Student: The site on this target, a DUF4873 domain-containing protein from an unclassified Streptomyces, features a phenylalanine on a β-strand, its ring available to a binder. Our binder is a nanobody, and both chains are numbered sequentially.

Target: MPRHIESDAVLVIDGTEWAVYARVSIFGDGAQVKGWFGSLRSDDLRLERELLNARVAILRMPDGKEGLIRTSDGPSSRRGEVAFTGSGRPPA

Starting nanobody: QVQLVESGGGLVQAGGSLRLSCAASGFKGSIEAMAWYRQAPGKEREWVAAIDPIVGLTKYADSVKGRFTISRDNAKNTVYLQMNSLKPEDTAVYYCYVYSGEDYWGQGTQVTVSA

In silico complex, binder last:
Amino acid sequence: MPRHIESDAVLVIDGTEWAVYARVSIFGDGAQVKGWFGSLRSDDLRLERELLNARVAILRMPDGKEGLIRTSDGPSSRRGEVAFTGSGRPPA
Amino acid sequence: QVQLVESGGGLVQAGGSLRLSCAASGFKGSIEAMAWYRQAPGKEREWVAAIDPIVGLTKYADSVKGRFTISRDNAKNTVYLQMNSLKPEDTAVYYCYVYSGEDYWGQGTQVTVSA
């Protein structure tokens, strides 16, 4: 069954931390995760540019769990939200 | 009233193609994720593909990569699944899934692939 997480979180880009609001959608078969993606919002307008330039970041949830995220080469944002795909384990 | 209406299922020979559609209506909030799942008799429902409603990022289960394509038409709130090179093991009821603060499932459409 799909799972969804909506939380304040920390995004780490090249060692710099940013406060974000994260939405994460997790898809899979039973308990086995097969894929995840989501979006980020931030009050800091610089975040979108920094993430799109870096293309890779760590998403850390309040409980300390982390997941690796990537942005695409194409358009990755819309209306102040930056879309991402997850690699490996989700931060859940 | 939220509605998900699937169509496009049917009987097809192996190697053939089908295109599934799922028309979504009645959502008051933002659609946050769209996906296809399927369930074969006696098996658990399994994930097939998902698409991001913001920029259209896609993800696929390994068993369908290269054969299936998920897409959407945001103007119509419709998600599609193009299924090519179909195999008998693709036989299942295919369910449209939408997340918008809650989980929403379609009623399912039968896909049967004969040898």

What holds them together?

Tutor: That phenylalanine is the target's F27, met by the binder's A35, W47 and A50. The binder's CDR2 reaches the target's F37 and R78, while its CDR3 lies against H4. Every structure and outcome here is a model's prediction, untested by experiment. Each trial makes one swap in the template, the best design so far.

Student: How does Y99R, in CDR3, rate for affinity: positive, negative or null?

Tutor: Negative, most likely. Arginine still rests against the target's H4, as tyrosine does, but a flexible, charged chain is probably a poorer partner for histidine than a flat ring.

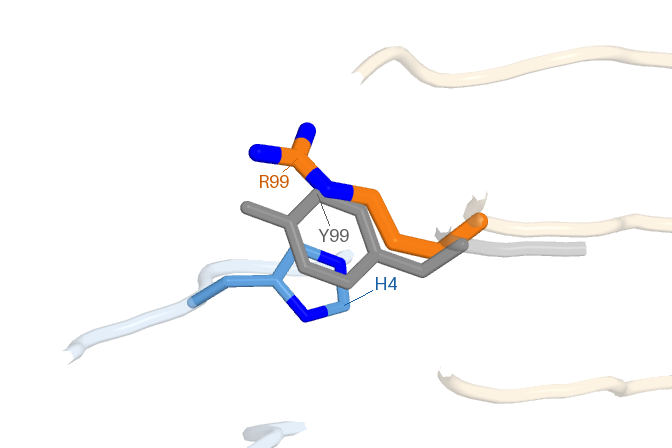
Y99R beside the target's H4, with the old side chain gray, the new one orange and target residues blue. The close-ups each come from a single predicted structure, whose polar contacts are dashed; the discussion ignores those that don't recur across predictions.

Student: Does A50I, in CDR2, disrupt association with the target?

Tutor: Yes, it is predicted to disrupt it severely. Alanine's methyl sits against the target's F27 and F37, while with isoleucine no reliable complex emerges. The rings may leave no room for a branched chain.

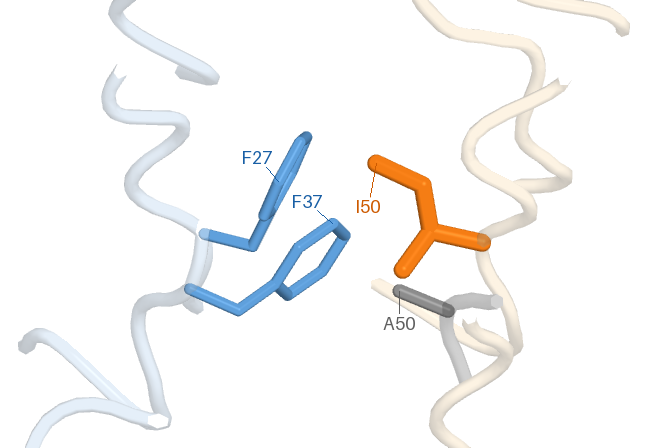
A50I with the target's F27 and F37.

Student: Does A50P reduce affinity?

Tutor: Yes, predicted affinity falls sharply. Proline keeps both phenylalanine contacts, and the binder's Y37 now reaches F27, but the binder's K59 loses its hydrogen bond to the backbone of target G86. Proline may distort the strand it sits in.

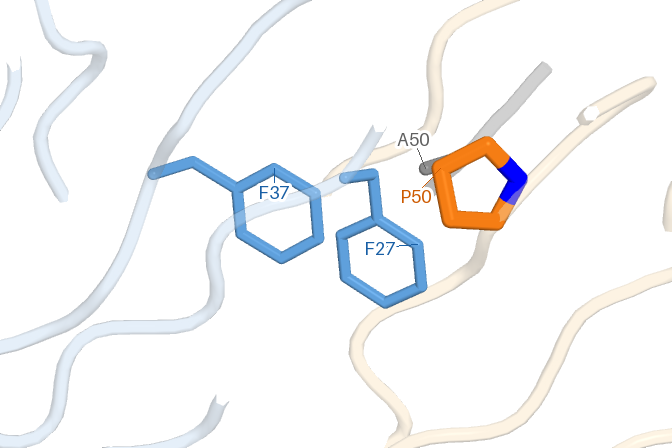
A50P with the target's F27 and F37.

Student: Is Y97Q, in CDR3, deleterious to binding?

Tutor: Yes, it is modelled as deleterious. Tyrosine lies against the target's P2 and H4 and hydrogen-bonds to H4; glutamine keeps only P2. The binder's D103 picks up a hydrogen bond to H4, which apparently cannot replace the ring.

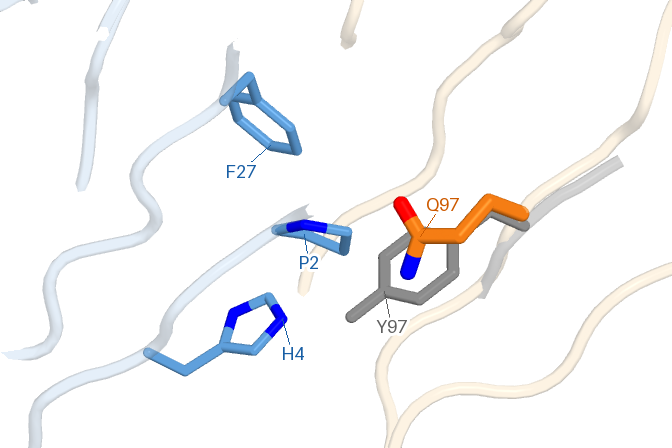
Y97Q with the target's P2, H4 and F27.

Student: Is A33V, in CDR1, expected to increase affinity?

Tutor: Yes, an increase is expected, and it becomes the template. Alanine only grazes the target's H4, S25 and F27, whereas valine nestles against H4, F27 and F37. Nearby, the binder's A35 loses its hold on F27, and its E46 meets target D29. Valine's two extra methyls plausibly fill a gap among the rings.

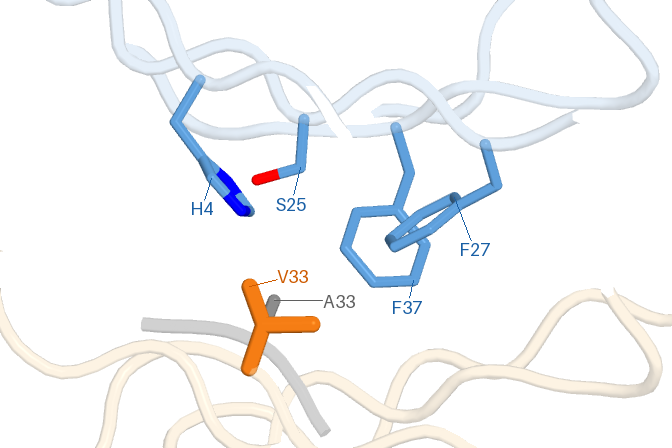
A33V with the target's H4, S25, F27 and F37.

Student: How would you rate S30E, also in CDR1?

Tutor: Null, most likely, so the template stays. Serine has no lasting contact, and glutamate forms a salt bridge with the target's R78. An exposed ion pair may barely repay the cost of displacing water.

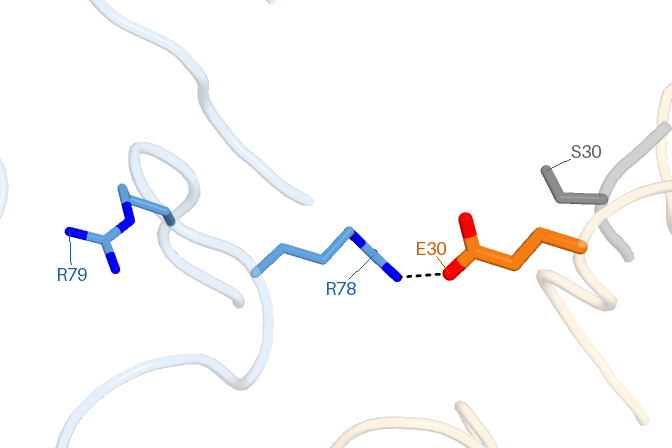
S30E with the target's R78 and R79.

Student: Does A50L disrupt association?

Tutor: Yes, the prediction is a severe disruption. Alanine's fit against the target's F27 and F37 gives way to no credible docking. Leucine branches farther out than isoleucine yet fares likewise, suggesting that size is the problem for both.

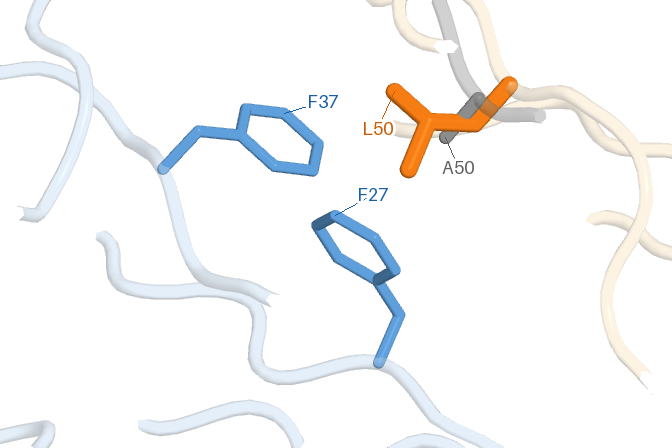
A50L with the target's F27 and F37.

Student: Does E32D, in CDR1, lower affinity?

Tutor: No, predicted affinity stays about as it is, and we keep glutamate. It forms a salt bridge with the target's R23 but also lies near the negative E6. The shorter aspartate hardly reaches R23 and escapes E6, so lost attraction and relieved repulsion may cancel.

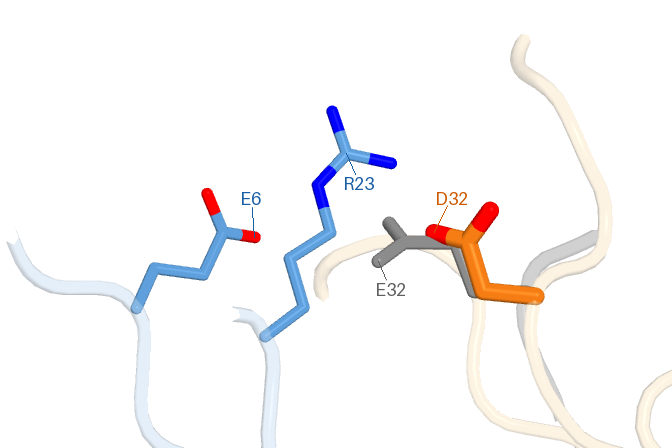
E32D with the target's E6 and R23.

Student: Is I54V, in CDR2, harmful to binding?

Tutor: No, it is computed to be neutral and is not adopted. Valine leans on the target's R78 just as isoleucine does. The binder's D52 and V55 gain contacts with R78 while losing target F37 and A83 respectively, which looks like an even trade.

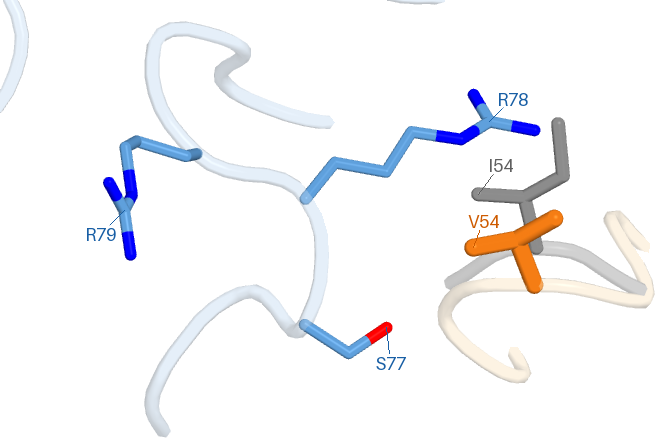
I54V with the target's S77, R78 and R79.

Student: Should Y99D increase affinity?

Tutor: No; a large decrease is expected. Tyrosine's contact with the target's H4 goes, and no dependable pose remains. Arginine can at least lay a long chain against the histidine, whereas aspartate offers a charge and little surface.

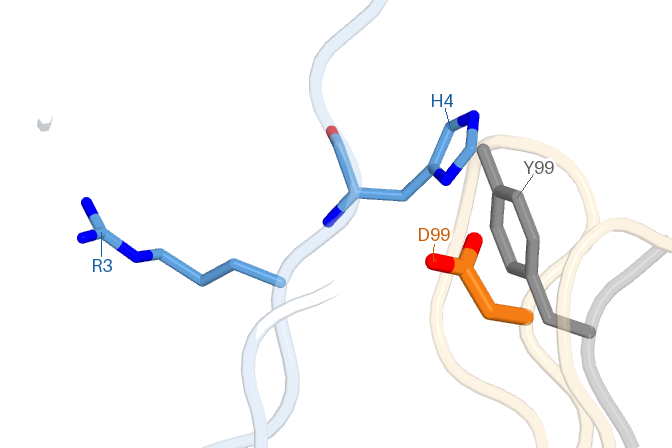
Y99D with the target's R3 and H4.

Student: Is V33I positive, negative or null for affinity?

Tutor: Negative, most likely. Isoleucine keeps valine's contacts with the target's H4, F27 and F37 and adds S25. Touching more need not mean fitting better: the extra carbon may crowd a space that valine already fills.

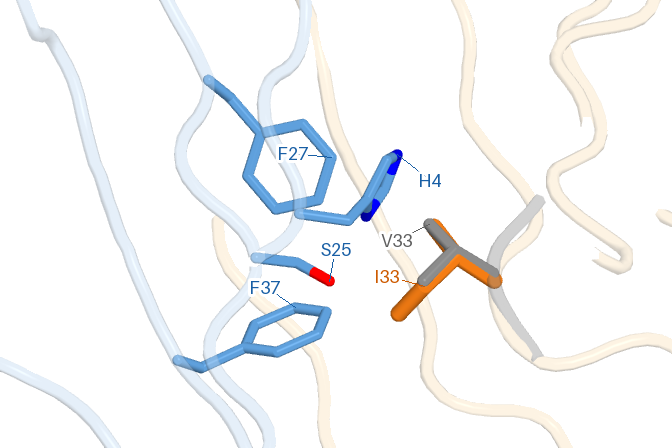
V33I with the target's H4, S25, F27 and F37.

Student: Does Y97K disrupt association?

Tutor: Yes, severely, by prediction. Tyrosine covers the target's P2 and hydrogen-bonds to H4, but lysine yields no trustworthy complex. Like glutamine it lacks the ring, and it may also put a charge in a sheltered spot.

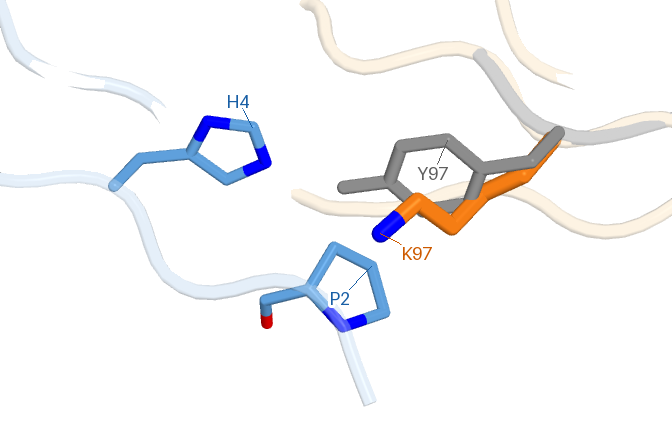
Y97K, laid onto the earlier design's pose, with the target's P2 and H4.

Student: Does L57V, in CDR2, reduce affinity?

Tutor: No, it raises predicted affinity and joins the template. Leucine touches the target's F37 and T85; valine keeps F37 and exchanges T85 for A83. The binder's D103 also meets target M1. A compact β-branched residue may sit more comfortably against this sheet, though the contacts alone do not settle why.

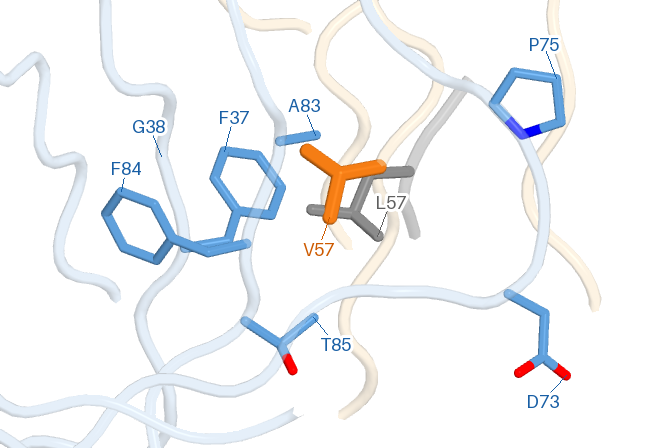
L57V with target residues including F37, A83 and T85.

Student: Is I54F deleterious to binding?

Tutor: No, it is modelled as neutral, so isoleucine stays. In this template, isoleucine touches the target's R79 and makes a backbone hydrogen bond to R78; phenylalanine instead lies against R78. The binder's R72 also ceases to be near that like charge. This loop seems to accept hydrophobic partners of several sizes.

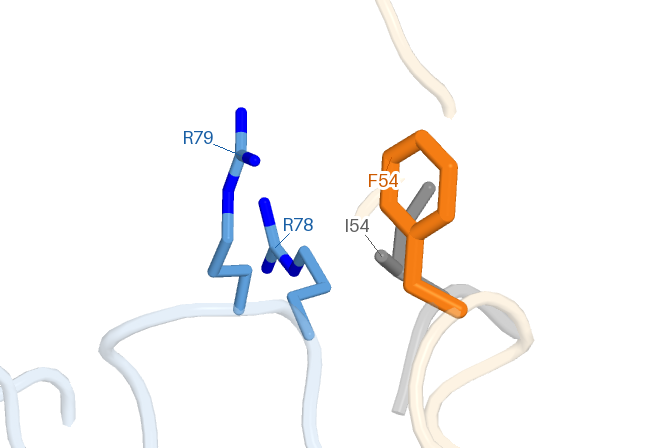
I54F with the target's R78 and R79.

Student: Is S30E expected to increase affinity on the present template?

Tutor: No; essentially no change is expected, and serine stays. Where serine makes no stable contact, glutamate now pairs with the target's R79. The binder's V55 gains target S77, and its R72 is no longer close to R78. A salt bridge to either arginine seems to add little.

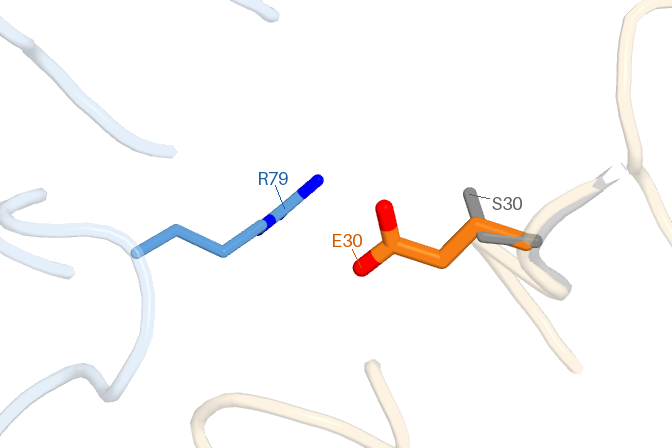
S30E with the target's R79.

Student: How does P53A, in CDR2, rate?

Tutor: Positive, most likely, and it enters the template. Proline only brushes the target's R78, and alanine has no persistent contact, so the effect looks indirect. The binder's I54 gains target R23, its V33 loses F37, and its R72 is no longer near the like-charged R78. Removing proline's constraint may let CDR2 settle differently.

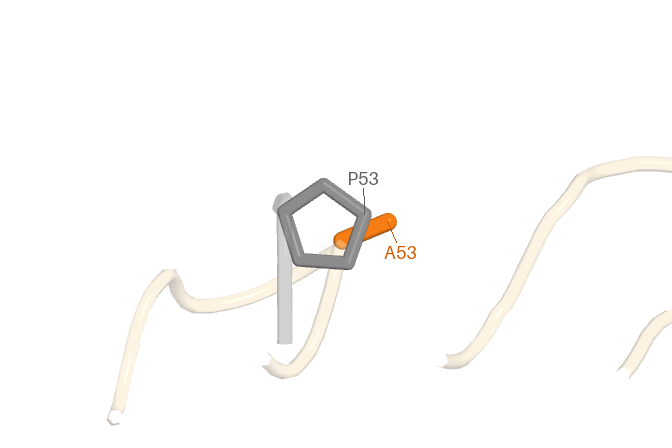
P53A, with no target residue close enough to be drawn.

Student: Does A35P, in the binder's CDR1, disrupt association?

Tutor: Yes, a severe disruption is predicted. Alanine here only skims the target's F27, yet proline leaves no convincing pose. So faint a contact cannot explain that; more likely proline, lacking a backbone NH, upsets the nanobody's own strand.

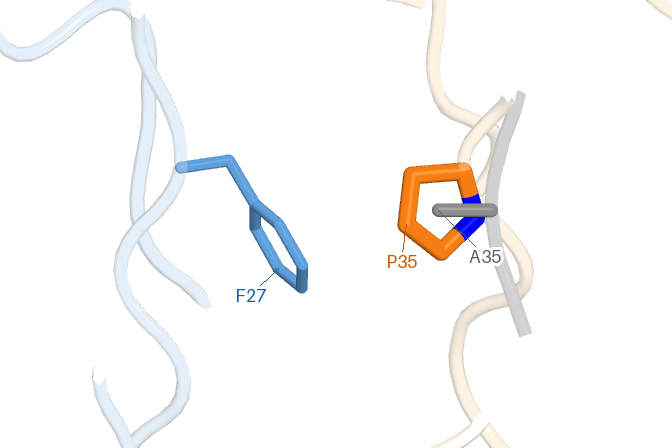
A35P with the target's F27.

Student: Does I54P reduce affinity?

Tutor: Yes, it greatly reduces computed affinity. Isoleucine now lies against the target's R23 and R78, with a backbone hydrogen bond to S77; proline scarcely reaches R78. The binder's D52 loses its salt bridge to R23 and its V55 loses S39, although V33 regains F37. Since valine and phenylalanine are tolerated on earlier templates, proline probably misshapes the loop.

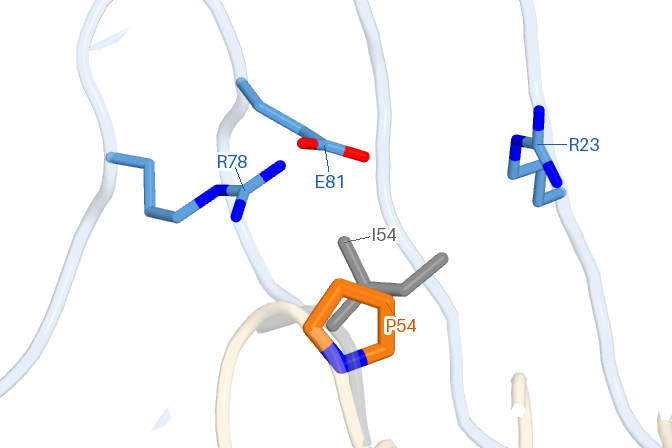
I54P with the target's R23, R78 and E81.

Student: Is V33L deleterious to binding?

Tutor: Yes, strongly so in the model. Valine touches the target's H4 and F27, while leucine touches F27 and F37 and gives up H4. The binder's W47 loses target G35, and its K59 loses T85. Leucine may be bulky enough to shift the surrounding interface.

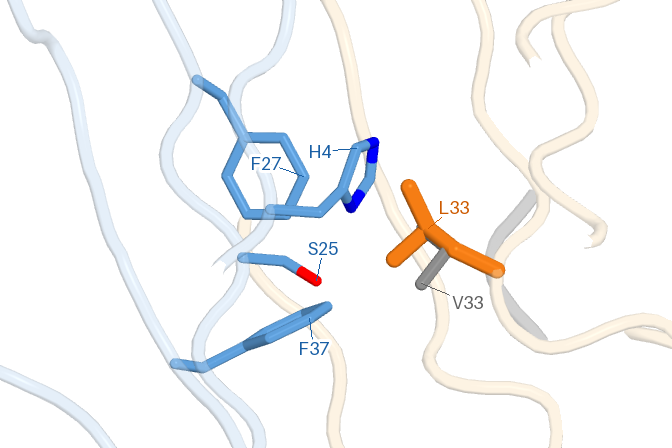
V33L with the target's H4, S25, F27 and F37.

Student: Which design comes out best overall?

Tutor: The one carrying A33V, P53A and L57V. It is predicted to bind far better than the start, with a confidently modelled interface.

Final nanobody: QVQLVESGGGLVQAGGSLRLSCAASGFKGSIEVMAWYRQAPGKEREWVAAIDAIVGVTKYADSVKGRFTISRDNAKNTVYLQMNSLKPEDTAVYYCYVYSGEDYWGQGTQVTVSA

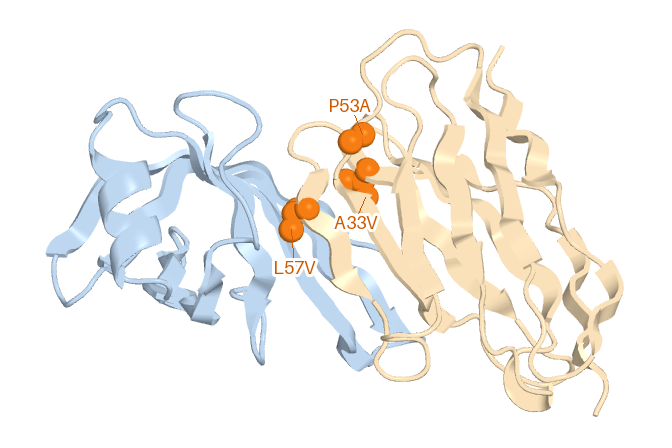
The whole final complex, target pale blue and binder pale orange, with side chains that differ from the start as orange spheres.

Student: So what does this target want from a binder?

Tutor: The predictions favor closely sized hydrophobic side chains around the target's F27 and F37: alanine at binder position 50 and valine at 33 and 57. At 33, alanine seems too small, and isoleucine and leucine too large. For the target's P2 and H4, they favor keeping the binder's Y97 and Y99. The binder's W47 against F27, D52 paired with R23, and K59 bonded to the G86 backbone also carry the modelled interface, though no trial varies them.

Toward the target's arginine loop, the predictions prefer alanine to proline at binder position 53 and accept isoleucine, valine or phenylalanine at 54, while adding a salt bridge from 30 or shortening the acid at 32 changes little. They argue against bulk at 50, against the charged or polar replacements tried for the two tyrosines, and against proline at 35, 50 or 54.